Target, a phage tail protein from bacteria (possibly a single domain): MSVINRATAHYAAQERLIISVPEWGDESGPLMVHVFPMTMAEVNLMQKIASKKASNIEQAANIIVVKAKDESGKRIFSINDRDKLMQEADYRVVSRIAEKIEEHFFGDLDTHKGNSDATPSDATS

Starting minibinder: SEEFERLLRALERLVRFLAKLKFDNPYRRRLFRRLKRFKRRMKRRADRGISPEEAERYIEKLYRLMMFVIAVFFDPKEAQEFFRAVAEN

The predicted pose of the binder on its target:
């Protein structure tokens, strides 16, 4: 096995956040959104699409199109889906997903069990 | 751990760098407030002493958090300015 394959396997094995999104599911069940640690490509992509004047919902959509993955680690949304998330999706669902992603990265310093839909339990500062 | 202390210093520099920026964006202001809260909590734990196991978890969390913050807050030019400032120390 090449060194690059070991590097990508190490990344894929890292702890991920899983978010259940029933509103965007189908008959087989809720949409399950997987969130992995940041890659350098994702940092570059986020910086490319970010705007200093972006609204809260635009930034929520940016976070989702970059970070929302299926179980295999493939993006669920294309960058072109950003405008549809902003204009044609329920803002409460979009905001909820983005907030869970943010809380994952800012989350509890204690052990986190990775529960879907769960917000990490923490004492507010 | 030397790596944990280095990352904590980098986090402190990141907060100071961001504090000098103007935020016309409510999203960035909210995120900055969260970052300051996280830094305070991390520093309190570091001051009380942490186990080697805690240090490893915190190192991983610090890398993940800082990558996310840089991606969300900085355009490429601002990121270069920040990394230049960190390297000068």
């Amino acid at each position: 096995m090449s060194v690059i394959n070991r590097a990508t396997a190490h990344y894929a094995a890292q702890e991920r956040l899983i978010i259940s999104v029933p509103e965007w599911g189908d008959e087989s069940g809720p949409l399950m959104v997987h969130v992995f640690p940041m890659t350098m490509a994702e940092v570059n992509l986020m910086q490319k699409i970010a705007s200093k004047k972006a609204s809260n919902i635009e930034q929520a959509a940016n976070i989702i199109v970059v970070k929302a993955k299926d179980e295999s680690g493939k993006r669920i949304f294309s960058i072109n889906d950003r405008d549809k998330l902003m204009q044609e999706a329920d803002y409460r669902v979009v905001s909820r997903i983005a907030e869970k992603i943010e809380e994952h990265f800012f989350g509890d310093l204690d052990t986190h069990k990775g529960n879907s839909d769960a917000t990490p339990s923490d004492a507010t500062s | 751990s030397e790596e944990f202390e280095r990352l904590l210093r980098a986090l402190e520099r990141l907060v100071r760098f961001l504090a000098k920026l103007k935020f016309d964006n409510p999203y960035r202001r909210r995120l900055f407030r969260r970052l300051k809260r996280f830094k305070r909590r991390m520093k309190r734990r570091a001051d009380r002493g942490i186990s080697p196991e805690e240090a490893e978890r915190y190192i991983e969390k610090l890398y993940r958090l800082m990558m996310f913050v840089i991606a969300v807050f900085f355009d490429p030019k601002e990121a270069q300015e920040f990394f230049r400032a960190v390297a000068e120390n």

Binding was never measured, and all structures and outcomes below are computed predictions.

## Design 1: Arg45→Lys

Arg45→Lys, in the binder's second helix, left predicted binding essentially unchanged. The arginine had formed a salt bridge with target Asp110, whereas the lysine only grazed target Asp108. That bridge appeared dispensable in this setting, and the starting sequence remained the working design.

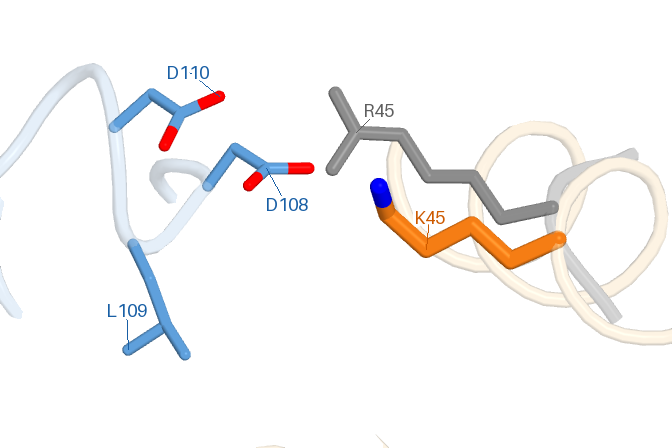
Arg45→Lys near target Asp108, Leu109 and Asp110, with the old side chain in gray, the new one in orange and target residues in blue. Throughout, dashed lines are the polar contacts of just the one model drawn; only those that persist from model to model count as bonds in the text.

## Design 2: Phe38→Thr

Phe38→Thr, also in the second helix, gave a better predicted binder. Both side chains rested against target Leu109. With threonine present, binder Arg34 and Arg37 gained salt bridges to target Asp110 and binder Arg41 settled against it, although binder Phe68 and Val69 lost touch with target Phe106. The smaller residue may have let the acidic loop approach the arginines. Thr38 entered the working design.

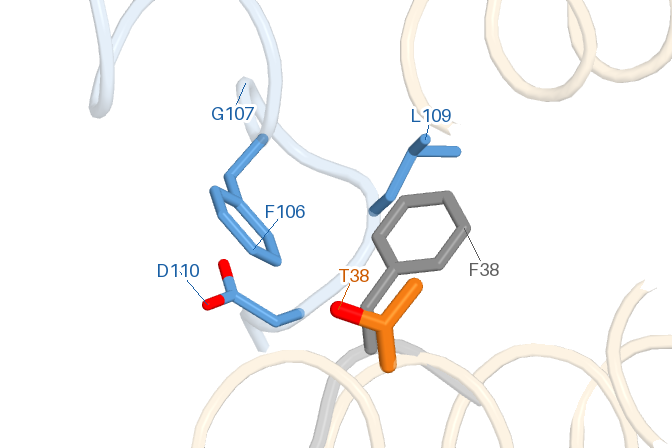
Phe38→Thr beside target Phe106, Gly107, Leu109 and Asp110.

## Design 3: Glu78→Lys

With Glu78→Lys in the fourth helix, the design came out behind in the prediction. The glutamate had paired with target Lys52, but the lysine found no lasting partner, and the hydrogen bond from the binder's Ile70 backbone to target Gln47 also disappeared. Replacing an attractive charge with a repulsive one probably explained the decline. Glu78 was kept.

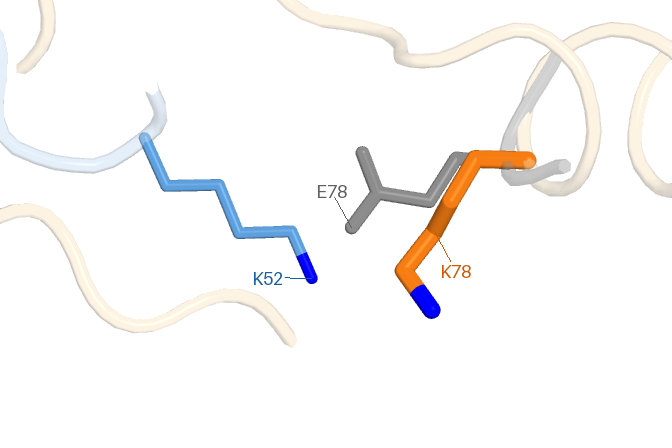
Glu78→Lys and target Lys52.

## Design 4: Ile70→Ala

Ile70→Ala, in the third helix, was computed to be unfavorable. The isoleucine's backbone had hydrogen-bonded to target Gln47, which the alanine scarcely reached. New contacts elsewhere, including binder Met67 with target Val43, did not compensate. Alanine has the same backbone atoms, so the larger side chain may have helped indirectly by positioning the helix. The mutation was dropped.

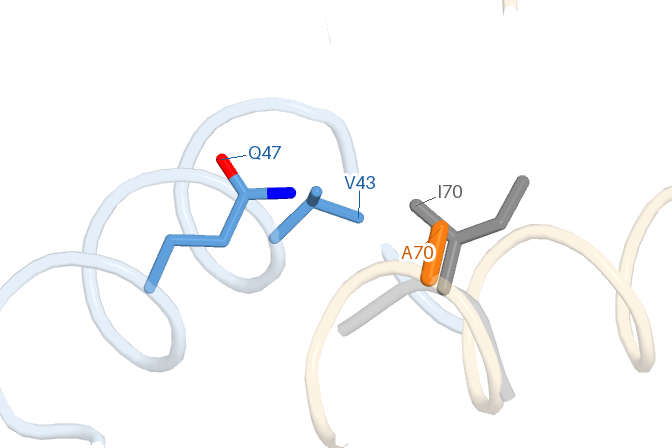
Ile70→Ala near target Val43 and Gln47.

## Design 5: Tyr27→Phe + Arg34→Lys

Tyr27→Phe + Arg34→Lys, both in the second helix, produced a poorer predicted binder. Phe27 preserved the tyrosine's backbone hydrogen bond to target Asn56 and its contacts with Gln59 and Ile63. Lys34 still lay against target Phe106 but lost the arginine's salt bridges to Glu102, Glu103 and Asp110. Those losses made position 34 the likelier cause, though this pair could not establish it. Neither mutation was kept.

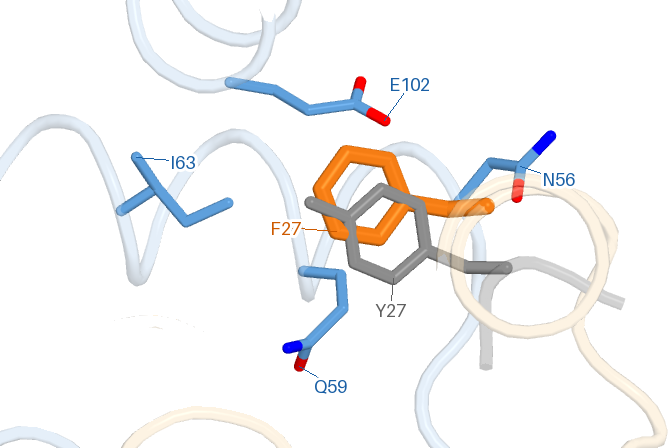
Tyr27→Phe among target Asn56, Gln59, Ile63 and Glu102.

## Design 6: Arg64→Gln

Arg64→Gln, in the third helix, made the design more likely to bind, by the model. Glutamine gave up the arginine's hydrogen bond to target Gln14, stayed against Pro37 and Phe105, and added contact with Met38, including a hydrogen bond to its backbone. Binder Met67 also reached target Thr39 and Val43.

A shorter, neutral side chain plausibly suited this largely nonpolar patch, enough to outweigh losses such as the bridge from binder Lys61 to target Asp108 and the bond from binder Ile70 to target Gln47. Gln64 joined Thr38 in the working design.

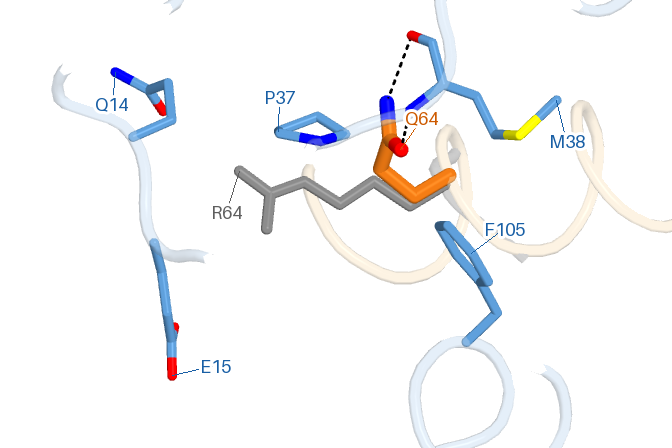
Arg64→Gln with target Gln14, Glu15, Pro37, Met38 and Phe105.

## Design 7: Arg34→Phe

The design carrying Arg34→Phe was predicted to bind much more weakly. Phenylalanine maintained contact with target Phe106 but could not replace the salt bridges to Glu102, Glu103 and Asp110. The binder also moved on the target, and its Asn25 and Tyr27 lost their hydrogen bonds to target Ala54 and Asn56. The arginine's charged group seemed to anchor the second helix, and Arg34 stayed.

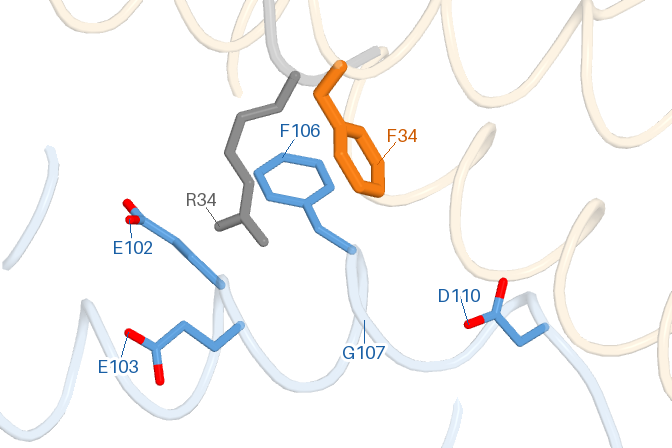
Arg34→Phe amid target Glu102, Glu103, Phe106, Gly107 and Asp110.

## Design 8: Leu65→Tyr

Leu65→Tyr, in the third helix, came out far behind in the prediction. Tyrosine touched target Phe106 and Leu109, as leucine had. Binder Arg45 lost its hydrogen bond to the backbone of target Asp108, while binder Lys61 gained a salt bridge to that residue. These contacts did not explain so large a decline, although a bulky ring with a polar hydroxyl may have fitted the hydrophobic site badly. Leu65 was retained.

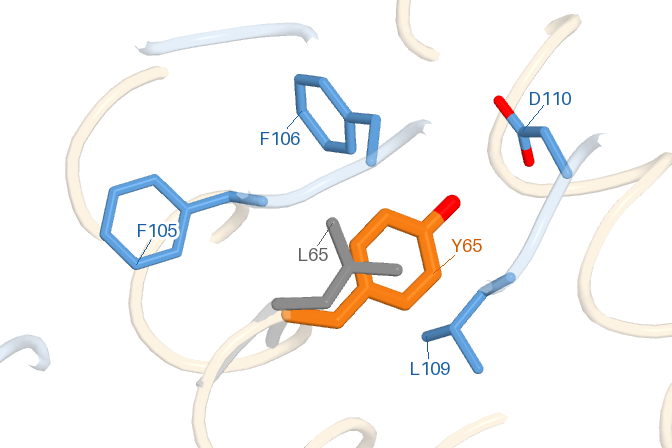
Leu65→Tyr beside target Phe105, Phe106, Leu109 and Asp110.

## Design 9: Arg45→His + Leu65→Tyr

Arg45→His + Leu65→Tyr gave a much poorer predicted binder. Histidine lost the arginine's hydrogen bond to the backbone of target Asp108 and made no persistent contact of its own. Tyr65 again met target Phe106 and Leu109. Since the tyrosine alone had caused a large predicted decline, it could account for this one, leaving the histidine's effect uncertain. Both were discarded.

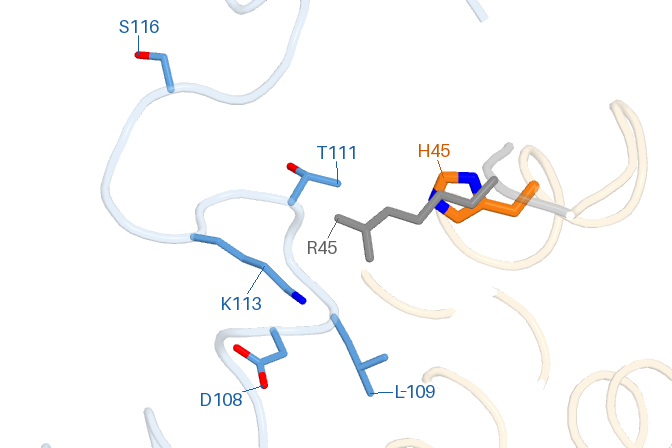
Arg45→His near target Asp108, Leu109, Thr111, Lys113 and Ser116.

## Design 10: Asn25→Thr + Arg41→Glu

Asn25→Thr + Arg41→Glu was computed to be favorable. In the loop before the second helix, Thr25 only brushed target Ala54, whose backbone the asparagine had hydrogen-bonded. Within the helix, Glu41 gave up the arginine's contacts with target Asp110, kept the Thr111 contact and the His112 hydrogen bond, and added a hydrogen bond to the Lys113 backbone.

Binder Arg44 now lay against target His112, and binder Arg45 against target Lys113 despite their shared positive charge. An acid among these arginines may have helped accommodate this stretch of the target, but neither mutation was tested alone. Both went into the working design.

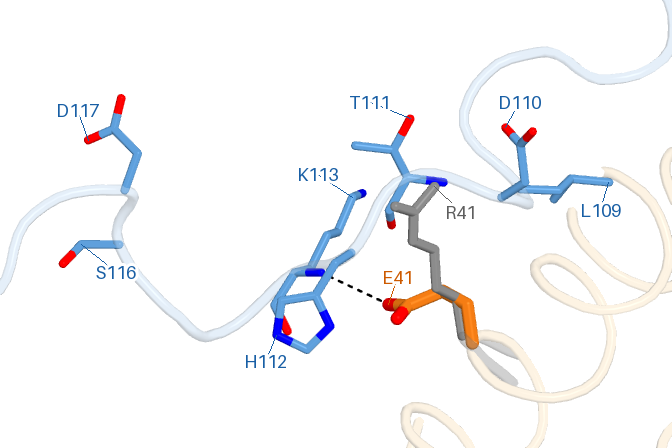
Arg41→Glu along target Leu109 to Lys113, with Ser116 and Asp117.

## Design 11: Arg34→Lys + Phe68→Trp

By the model, Arg34→Lys + Phe68→Trp left the design far less likely to bind. Lys34 held on to target Phe106 and the Glu102 salt bridge, but not the bridges to Glu103 and Asp110. In the third helix, Trp68 kept the phenylalanine's contacts with target Met38, Ile63, Glu102 and Phe105 and added Ile101. Lysine probably spanned the acids less well than arginine, and the larger ring may have crowded its site, but the effects could not be separated. The pair was set aside.

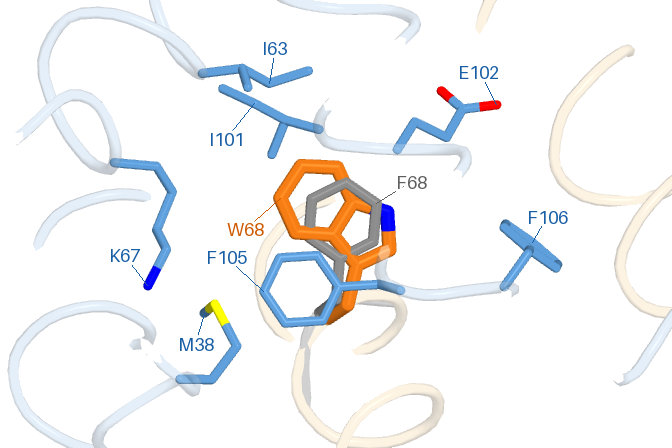
Phe68→Trp among target Met38, Ile63, Lys67, Ile101, Glu102, Phe105 and Phe106.

## Design 12: Thr38→Lys

With Thr38→Lys, the design was predicted to bind more weakly. Lysine traded the threonine's contact with target Leu109 for hydrogen bonds to the backbone of Phe106 and Gly107. Binder Arg34 and Arg37 lost their bridges to target Asp110, and binder Glu41 ended up near the similarly charged target Asp108. The long, charged side chain may have rearranged the loop while leaving Leu109 less well covered. Thr38 remained.

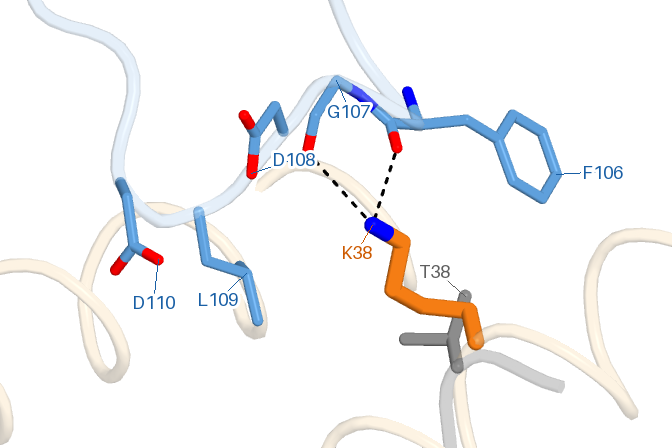
Thr38→Lys beside target residues Phe106 to Asp110.

## Design 13: Tyr27→Phe

Tyr27→Phe on its own was about neutral in the prediction. Phenylalanine retained the backbone hydrogen bond to target Asn56 and the Gln59 contact, and also touched Ile63. The hydroxyl thus appeared unnecessary. This pointed further to Arg34→Lys as the liability in Design 5, although the surrounding sequence had since changed. The working design kept Tyr27.

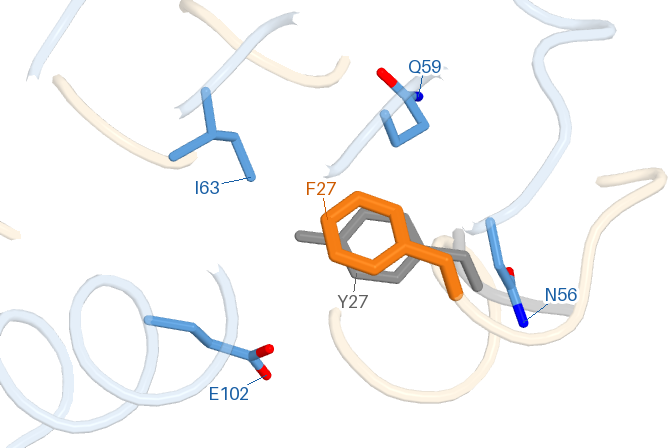
Tyr27→Phe with target Asn56, Gln59, Ile63 and Glu102.

## Design 14: Tyr58→Ile

Tyr58→Ile, in the third helix, yielded a comparable predicted binder. Tyrosine had leaned on target Leu109, whereas isoleucine made only glancing contact. Binder Leu65 regained contact with Leu109, perhaps making up the difference, and binder Arg48 reached target Asn115. The mutation was not carried forward.

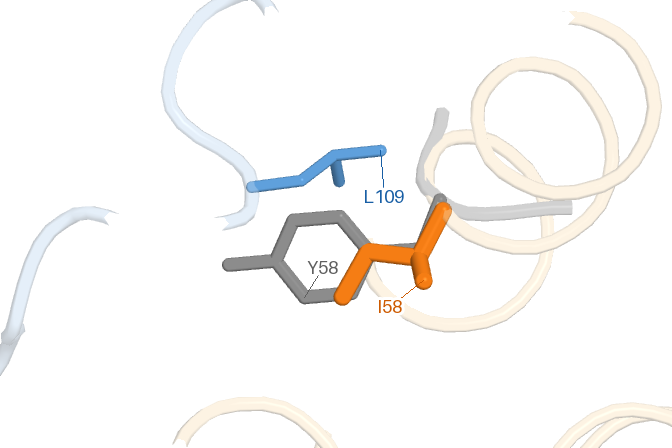
Tyr58→Ile next to target Leu109.

## Design 15: Arg28→Tyr + Arg30→Trp

Arg28→Tyr + Arg30→Trp, early in the second helix, came out roughly level in the prediction. Tyr28 kept the arginine's hydrogen bond to the backbone of target Ser51 and its Lys52 contact, and added a hydrogen bond to Gln59. Trp30 rested against target Glu102 in place of a salt bridge, while binder Tyr27 gained a hydrogen bond to that glutamate. Gains and losses may have cancelled, and both arginines stayed.

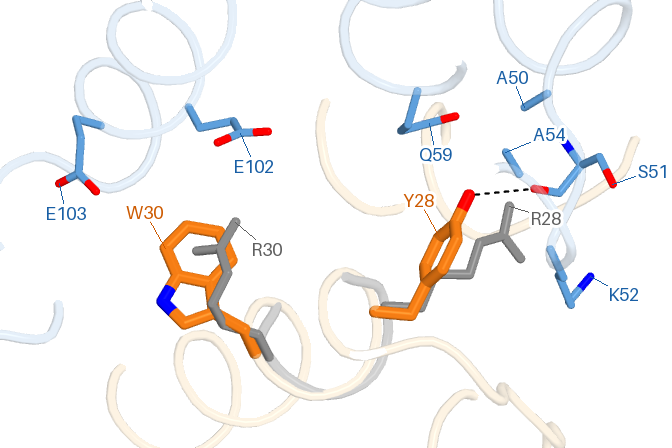
Arg28→Tyr + Arg30→Trp with target Ala50, Ser51, Lys52, Ala54, Gln59, Glu102 and Glu103.

## Design 16: Thr38→Tyr + Ala79→Ser

Predicted binding changed little with Thr38→Tyr + Ala79→Ser. Tyr38 kept the contact with target Leu109 and added Phe106, but binder Arg34 and Arg37 lost their bridges to target Asp110, as they had with Lys38. In the fourth helix, Ser79 hydrogen-bonded to target Gln47, which alanine had hardly reached, and the bond from the binder's Ile70 backbone to Gln47 returned. These bonds or the ring's extra packing may have offset the lost bridges. Neither mutation was adopted.

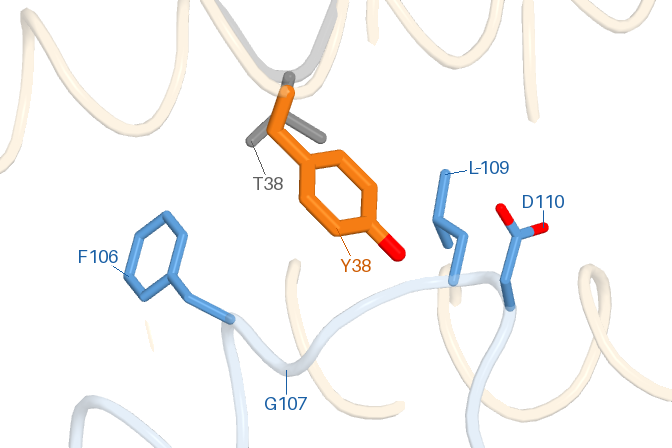
Thr38→Tyr beside target Phe106, Gly107, Leu109 and Asp110.

## Design 17: Pro26→Asp

Pro26→Asp, at the start of the second helix, was computed to be neither clearly favorable nor unfavorable. Proline had made no consistent contact, and aspartate just skimmed target Asn56, as might be expected at the edge of an interface. Binder Val72 met target Gln59 and binder Asp75 paired with target Lys52, without evident benefit. Pro26 was kept.

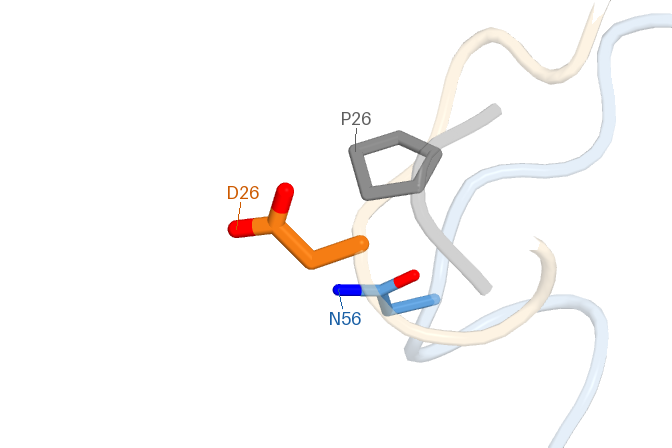
Pro26→Asp near target Asn56.

## Final design

Design 10 was the best overall, combining Asn25→Thr + Phe38→Thr + Arg41→Glu + Arg64→Gln. It was a far better predicted binder than the starting sequence, and its interface was modelled with confidence.

Final sequence: SEEFERLLRALERLVRFLAKLKFDTPYRRRLFRRLKRTKREMKRRADRGISPEEAERYIEKLYQLMMFVIAVFFDPKEAQEFFRAVAEN

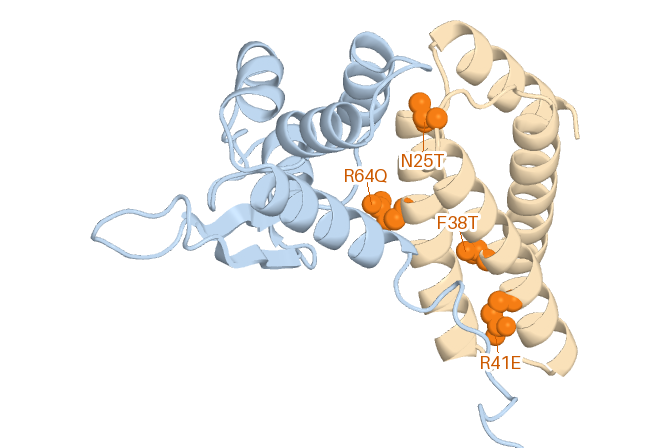
The final complex, with the target in pale blue, the binder in pale orange and side chains that differ from the start as orange spheres.

## What the target wants from a binder

The predictions favored a hydrophobic center flanked by matching charges. In the third helix, binder Leu65, Met67, Phe68 and Ala71 covered a surface including target Met38, Val43, Met46, Phe105 and Phe106. Leucine at 65 was strongly preferred to tyrosine, and tryptophan at 68 remained suspect, having appeared only in an unfavorable pair. Neutral glutamine at 64, bonded to the target's Met38 backbone, outperformed arginine, and isoleucine at 70 outperformed alanine.

In the second helix, the model favored arginine at 34, lying against target Phe106 and bridging Glu102, Glu103 and Asp110. Every design that replaced it fell behind. At 38, small threonine beside target Leu109 did better than phenylalanine or lysine, while tyrosine drew level in the company of Ser79. Glutamate at 41, facing target His112 and Lys113, was favored as a pair with Thr25. In the fourth helix, position 78 preferred an acid opposite target Lys52.

Binder positions 26, 27 and 58 tolerated the substitutions tried, as did 28 and 30 together, and 45 accepted lysine in the starting sequence. The predictions argued most clearly against removing Arg34, placing tyrosine at 65, shrinking Ile70 to alanine, or introducing lysine at 38 or 78.